The target is a CoA-binding domain-containing protein.

Target sequence: MRSAQQLLADANVIAVVGASREPYKPSHTVPLQMLRHGWRIIPVNPFVDEIFGVPTVPTLADLTEPVDLVTIFRPSRDAVEIVRQAAAIKAPAVWLQSGIASTEAKRIAEEAGMDYVQDRCMAVERAVAQLTKLP

Starting minibinder: GVDFEGWTRDELREFAELLKKREARLNEIMGQVRADRGRYSEDDLDFIYSDYEAFLAERAAHRARVAEVAAQ

The two are predicted to dock like this:
Amino acid sequence: MRSAQQLLADANVIAVVGASREPYKPSHTVPLQMLRHGWRIIPVNPFVDEIFGVPTVPTLADLTEPVDLVTIFRPSRDAVEIVRQAAAIKAPAVWLQSGIASTEAKRIAEEAGMDYVQDRCMAVERAVAQLTKLP
Amino acid sequence: GVDFEGWTRDELREFAELLKKREARLNEIMGQVRADRGRYSEDDLDFIYSDYEAFLAERAAHRARVAEVAAQ
């Protein structure tokens, strides 16, 4: 089980479930900060075509490339289904953002061999560890 | 933030444990920031402080809902 900061250090490609175009929501500002620090961001949203100047995919099943981390900005009640979807695409790790936690989602992720983080902001963990993917 | 409308007393009590764990982590981070503020860019600090402010708002909303349920 990798730590939160080790996951970010290892990851290059992050899928963001529940990404939003709303510029002041954490589901926008957090992925944008990661993008600006050199991570590749794939927004997952069935309702819009583009976020951060990046094309969206409607669902995790629609991804056309492997991802290193799936981050989740959906309510805790949705987390179980999204973690099952992440397992189905063989994602190596899942991250439930600040204020999102589920004992059942954690069990499912661990049974599928995925690293699991919950109730943490990845932008904050990046900042505390001073991680960047920029040259 | 979490909307606690309609949450039961048991659900609110369980969530209080999550808030305690998150508070402990955030207090640790704030201590690190205070000890070496110059390590962090203004952009870094904006995210750290915003996450802390969002936590305080969520804790306040949780406390208010607990009090409301207790008064019924």

All structures and effects on binding described here are computed, not measured.

## Variant 1: D44Y/F47V

Both mutations lie in the binder's second helix. Asp44 forms a salt bridge with target Arg126, packs against Ala127 and hydrogen-bonds to Gln130, while Phe47 rests on target Thr29, Val30, Gln33 and Ala123. The variant ranks lower than the start and is dropped.

Tyr44 now touches target Ala127 and Val128, and Val47 meets Ala123, Val124 and Ala127. The binder shifts, gaining contacts with target Arg77 and Gly99 but losing the salt bridge from its Arg22 to Asp119. Either mutation could be responsible.

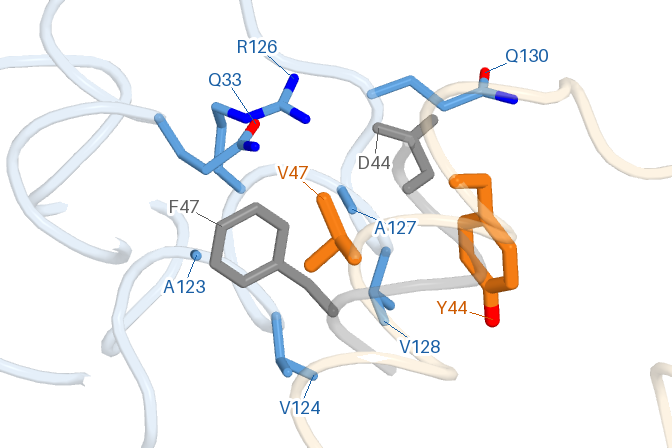
D44Y/F47V near target Gln33, Ala123, Arg126 and Ala127, with old side chains gray, new ones orange and target residues blue. Each close-up shows one of several predicted models, with close polar atoms joined by dashes; the text goes by what most predictions agree on, which may be fewer bonds.

## Variant 2: I48S

Binder Ile48, also in the second helix, lies against target Val124. Serine is predicted to impair binding severely, and the binder can no longer be placed reliably. A small hydroxyl group is probably a poor substitute for a hydrophobic contact.

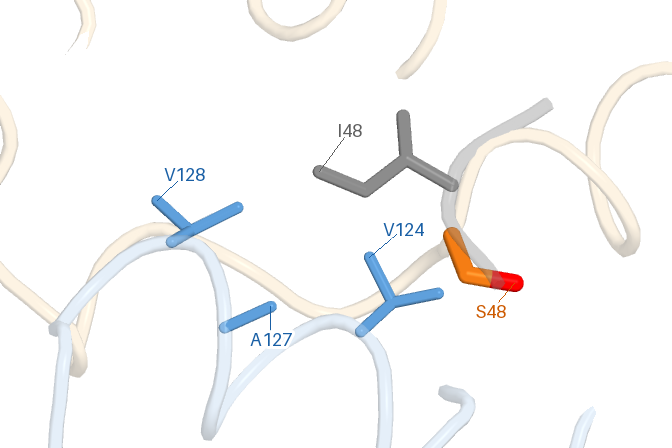
I48S overlaid on the earlier pose, beside target Val124, Ala127 and Val128.

## Variant 3: D44S

Serine replaces the binder aspartate that contacts target Arg126, Ala127 and Gln130. The ranking hardly moves, so the start is retained. Ser44 hydrogen-bonds to Arg126 and still touches Ala127, while binder Arg39 gains hydrogen bonds to Gln130. These may compensate for the missing salt bridge.

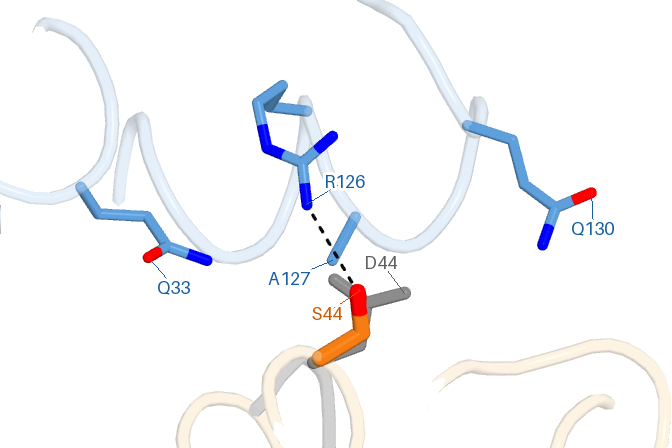
D44S with target Arg126, Ala127 and Gln130.

## Variant 4: I48W

The binder's Ile48, which leans on target Val124, becomes tryptophan. By the score, this is inferior to the start. Despite its size, Trp48 only grazes Val124, suggesting that shape matters here as well as hydrophobicity.

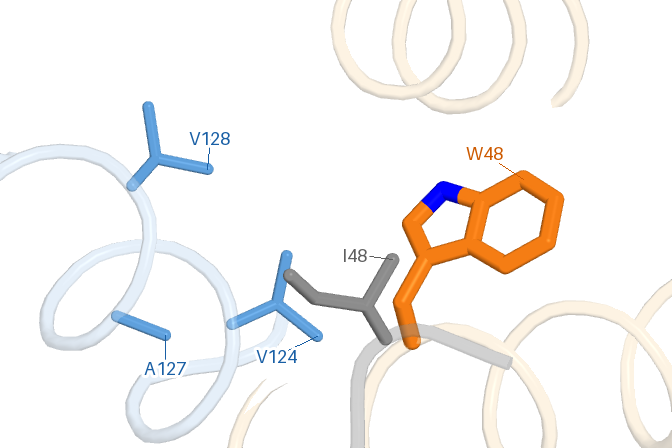
I48W facing target Val124, Ala127 and Val128.

## Variant 5: R22T/D44Y

Arg22, in the binder's first helix, packs against target Asp119 and pairs with its charge; Asp44 engages target Arg126, Ala127 and Gln130. Replacing both ranks far lower. No dependable pose emerges, plausibly because two salt bridges disappear together, though their separate costs are unknown.

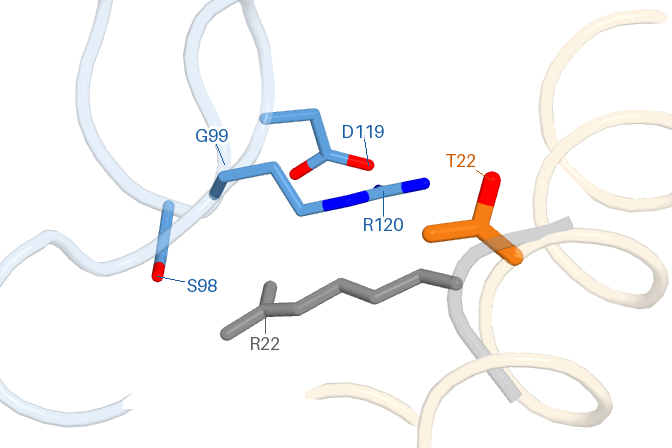
R22T superimposed on the earlier pose, near target Asp119 and Arg120.

## Variant 6: D44A/E58Q

Alanine removes the binder carboxylate facing target Arg126 and Gln130, and glutamine replaces Glu58, a second-helix residue that just brushes target Gly99. Predicted binding is essentially unchanged, and the start stays.

Ala44 scarcely reaches target Ala127, and Gln58 has no stable partner. New hydrogen bonds, from binder Arg22 to target Ser98 and binder Asp43 to target Gln33, may offset the losses.

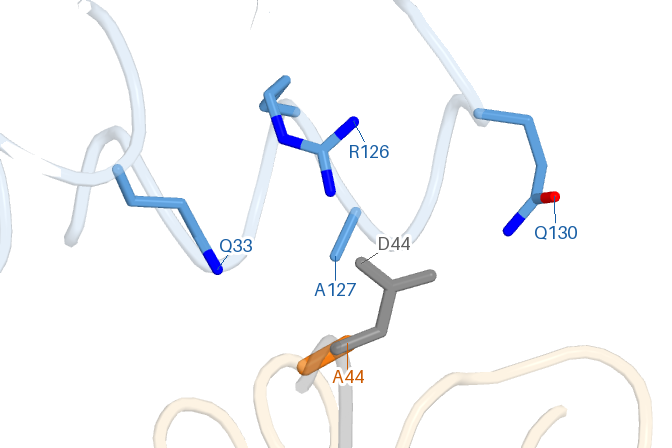
D44A beside target Gln33, Arg126, Ala127 and Gln130.

## Variant 7: D44Q

A longer, neutral side chain takes the place of binder Asp44 against target Arg126, Ala127 and Gln130. The mutation is predicted to impair binding and is not kept. Gln44 retains only the Ala127 contact, so it seems to add bulk without supplying a polar interaction.

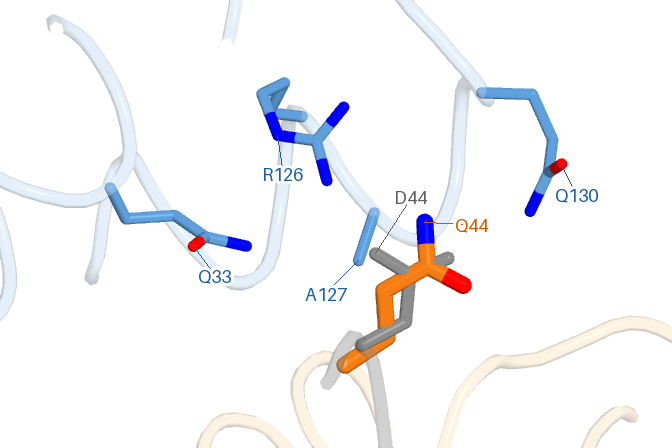
D44Q near target Arg126, Ala127 and Gln130.

## Variant 8: R25L/Y40Q

In the binder's first helix, Arg25 forms a salt bridge with target Glu125 but sits near the like charge of Arg120. Binder Tyr40, in the loop, skims target Ala127, Val128 and Gln130. This variant ranks far below the start.

Leu25 packs against Arg120 and gives up Glu125, while Gln40 remains peripheral. Binder Arg39 and Asp44 lose their contacts with Gln130, and binder Asp51 loses its hydrogen bond to target Ser98. Releasing Glu125 may loosen the interface, but Y40Q could also contribute.

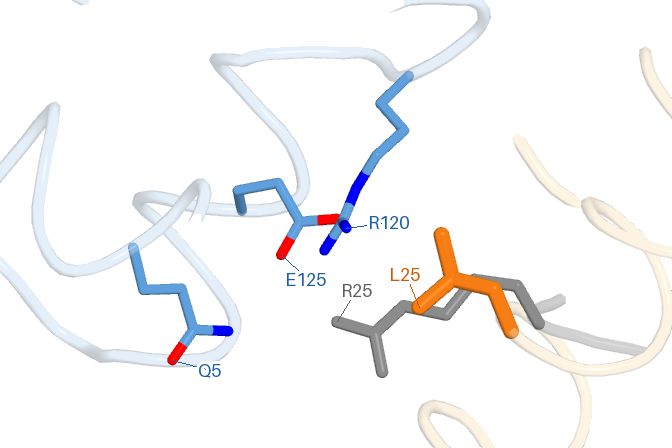
R25L with target Arg120 and Glu125.

## Variant 9: D44I

Binder Asp44, the polar partner of target Arg126 and Gln130, becomes a branched hydrophobic residue. The result is inferior by the score, leaving the start in place. Ile44 rests on target Ala123 and Ala127, and nearby contacts rearrange. The added packing apparently fails to pay for putting a bulky, nonpolar group beside Arg126.

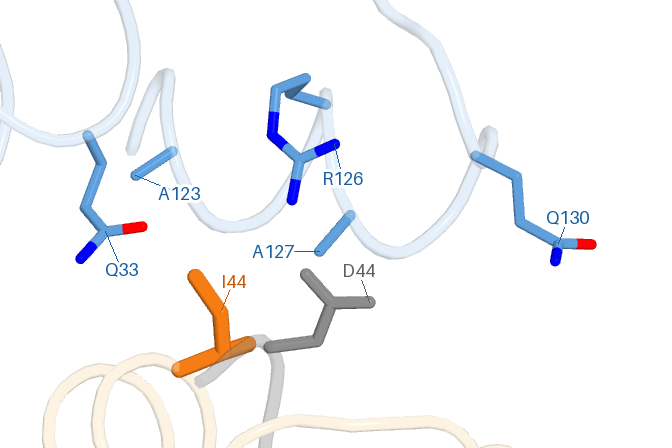
D44I among target Ala123, Arg126, Ala127 and Gln130.

## Variant 10: D51E

Asp51, in the binder's second helix, hydrogen-bonds to target Ser98 and touches Val124. Lengthening it by one methylene is predicted to improve binding greatly, and this becomes the best design so far.

Glu51 keeps both partners. The gains appear elsewhere: binder Leu18 meets target Asp119, Tyr40 meets target Val128, and Asp43 hydrogen-bonds to target Gln33. The longer reach may preserve the Ser98 bond while letting both helices settle more closely.

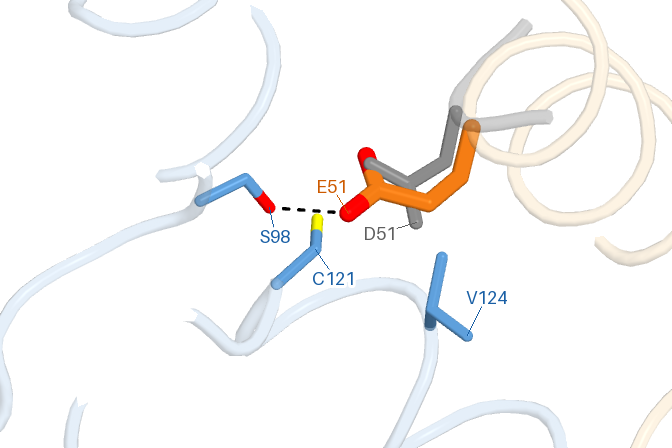
D51E beside target Ser98, Cys121 and Val124.

## Variant 11: L18V

In the D51E design, first-helix Leu18 lies on target Ala101 and Asp119. Valine ranks higher and is carried forward. It holds the same contacts, while binder Glu51 gains target Cys121 and binder Asp43 loses its bond to target Gln33. A more compact side chain perhaps allows a closer fit.

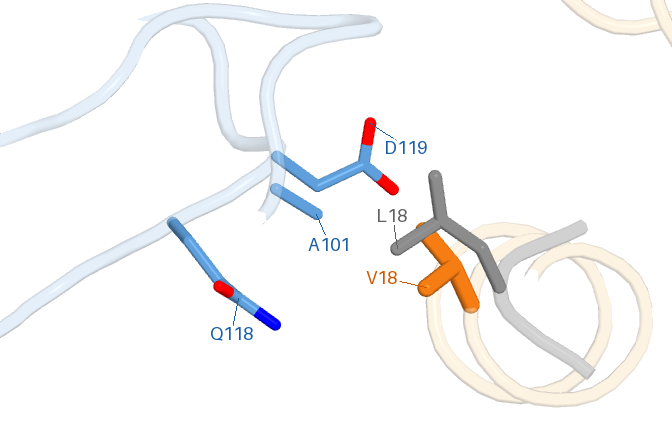
L18V against target Ala101, Gln118 and Asp119.

## Variant 12: V18K

Lysine replaces the binder's new valine on target Ala101 and Asp119. It ranks lower than the best design so far, so valine stays. Despite the nearby acid, Lys18 finds no lasting contact, and binder Glu51 leaves target Cys121. This spot seems to reward nonpolar packing over a flexible positive charge.

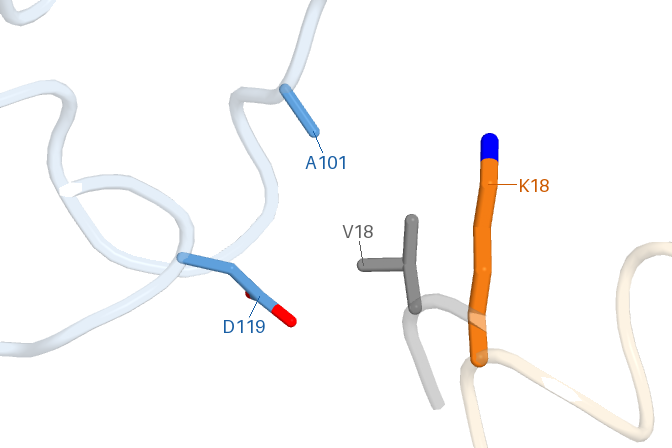
V18K with target Ala101 and Asp119.

## Variant 13: R25E

This mutation reverses the charge of binder Arg25, which lies against target Arg120 and pairs with Glu125. It is predicted to impair binding and is discarded.

Glu25 forms a salt bridge with Arg120, but the Glu125 link is gone. Binder Val18 loses its packing on target Ala101 and Asp119, as does Arg22 on Asp119. Switching partners appears to draw the first helix out of position.

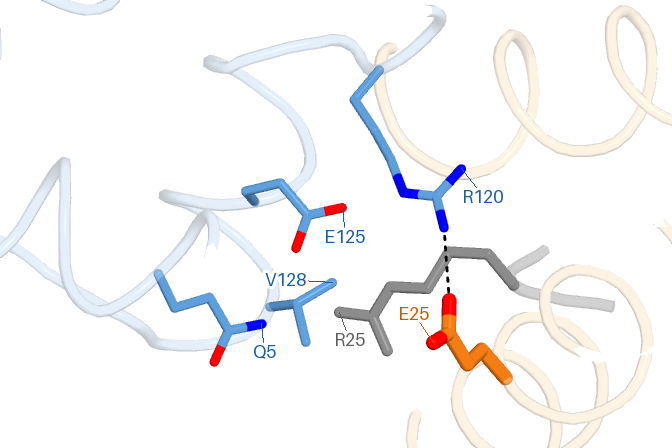
R25E near target Arg120 and Glu125.

## Variant 14: R39I

From the binder's loop, Arg39 hydrogen-bonds to the backbone of target Val128 and rests against Gln130. Isoleucine ranks about level and is not adopted. It makes only glancing contact with Gln130, but binder Glu14, Tyr40 and Ile48 gain contacts with target Thr103, Gln130 and Val128, respectively, which may balance the loss.

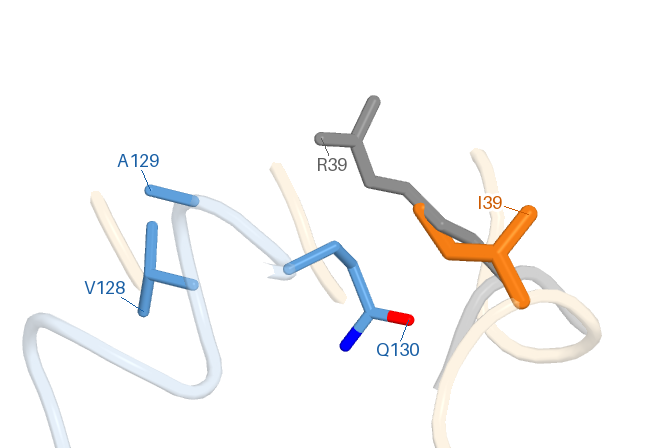
R39I alongside target Val128, Ala129 and Gln130.

## Variant 15: R25W/E58D

Tryptophan replaces binder Arg25 beside target Arg120 and Glu125, and binder Glu58, in faint contact with target Gly99, is shortened. The pair is superior by the score and joins the best design so far.

Trp25 spreads over target Arg120, Val124 and Glu125 and hydrogen-bonds to Glu125, although binder Tyr40 loses its packing on target Val128. The indole plausibly adds surface and relieves repulsion while keeping a polar link. Asp58 remains marginal, but the two mutations are not tested separately.

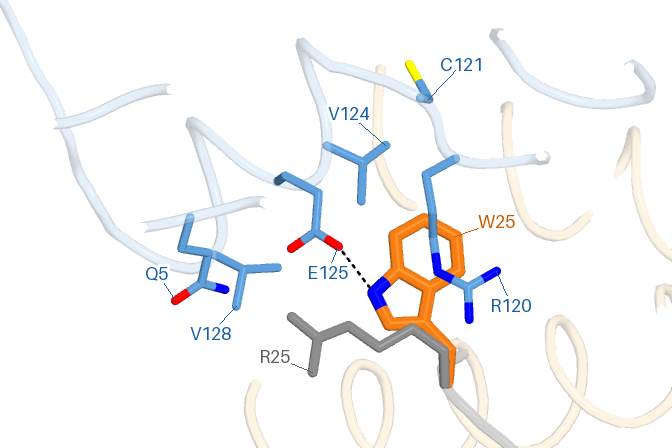
R25W among target Arg120, Val124 and Glu125.

## Variant 16: R22N/F47S

Two large binder residues shrink: Arg22, paired with target Asp119, and Phe47, seated on target Thr29, Val30, Gln33 and Ala123. Predicted binding is sharply impaired, and neither mutation is kept.

Asn22 hydrogen-bonds to target Arg120 and Ser47 to Gln33. Binder Phe15 and Val18 lose their packing, while Val2 and Trp7 move onto target Ala101. The new bonds probably cannot replace a salt bridge and an aromatic contact together.

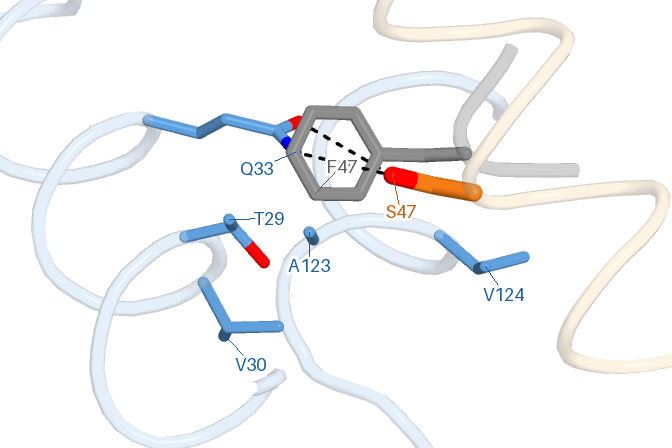
F47S facing target Thr29, Val30, Gln33 and Ala123.

## Variant 17: R22L/D44N

These mutations neutralize binder Arg22 and Asp44, the partners of target Asp119 and Arg126. The variant ranks far lower and is set aside. Its placement is too uncertain to read contacts from. Since position 44 tolerates losing its charge in other variants, suspicion falls mainly on R22L, without proof.

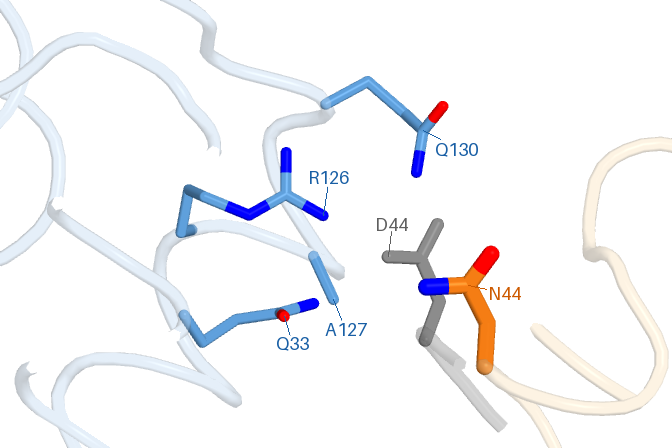
D44N mapped onto the earlier pose, near target Arg126, Ala127 and Gln130.

## Variant 18: R22Q/D44N

Amides now replace both binder Arg22 and Asp44, opposite target Asp119 and Arg126. By the score, the variant is far inferior to the best design so far.

Gln22 hydrogen-bonds to target Arg120 and the Asp119 backbone, while Asn44 bonds to target Gln33 and Arg126 and touches Ala127. Binder Phe15 and Val18 again give way as Val2 and Trp7 move in. This resemblance to variant 16 suggests that Arg22 helps position the first helix, though it is never mutated alone.

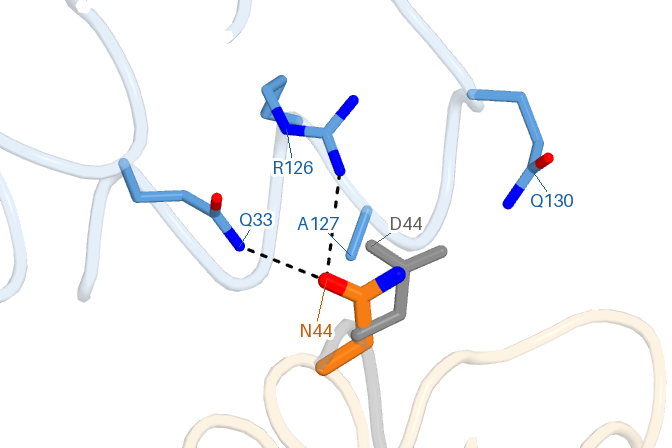
D44N with target Gln33, Arg126 and Ala127.

## The final design

The overall best is variant 15, which carries L18V/R25W/D51E/E58D, ranks far higher than the start and has a confidently predicted interface.

Final sequence: GVDFEGWTRDELREFAEVLKKREAWLNEIMGQVRADRGRYSEDDLDFIYSEYEAFLADRAAHRARVAEVAAQ

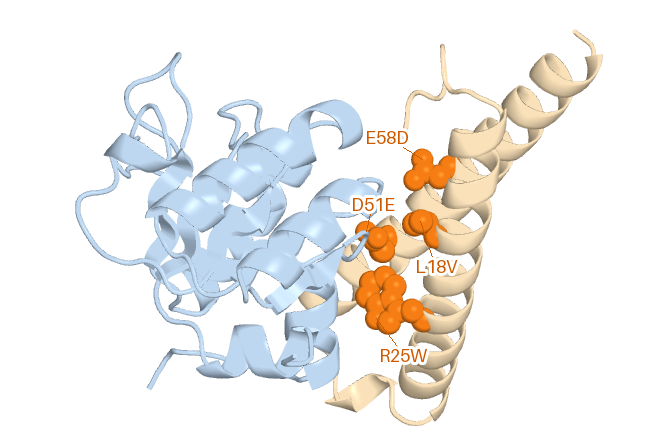
The final complex, with the target pale blue, the binder pale orange and side chains that differ from the start as orange spheres.

On the binder's first helix, the predictions favor a compact hydrophobic residue at 18 against target Ala101 and Asp119, and arginine at 22 for Asp119. At 25 they favor tryptophan, tested only alongside E58D, covering target Arg120 and Val124 while bonding to Glu125. Binder Phe15 and Ile29 extend the packing to target Gly99 and Val128.

On the second helix, they favor glutamate at 51 to reach target Ser98, isoleucine at 48, and phenylalanine at 47 on the target patch around Val30 and Ala123. Position 44 suits aspartate or a small residue such as serine, and positions 39 and 58 appear more permissive.

The predictions argue against bulky residues at binder position 44, serine or tryptophan at 48, lysine at 18, glutamate at 25, and combinations that remove Arg22 or Phe47.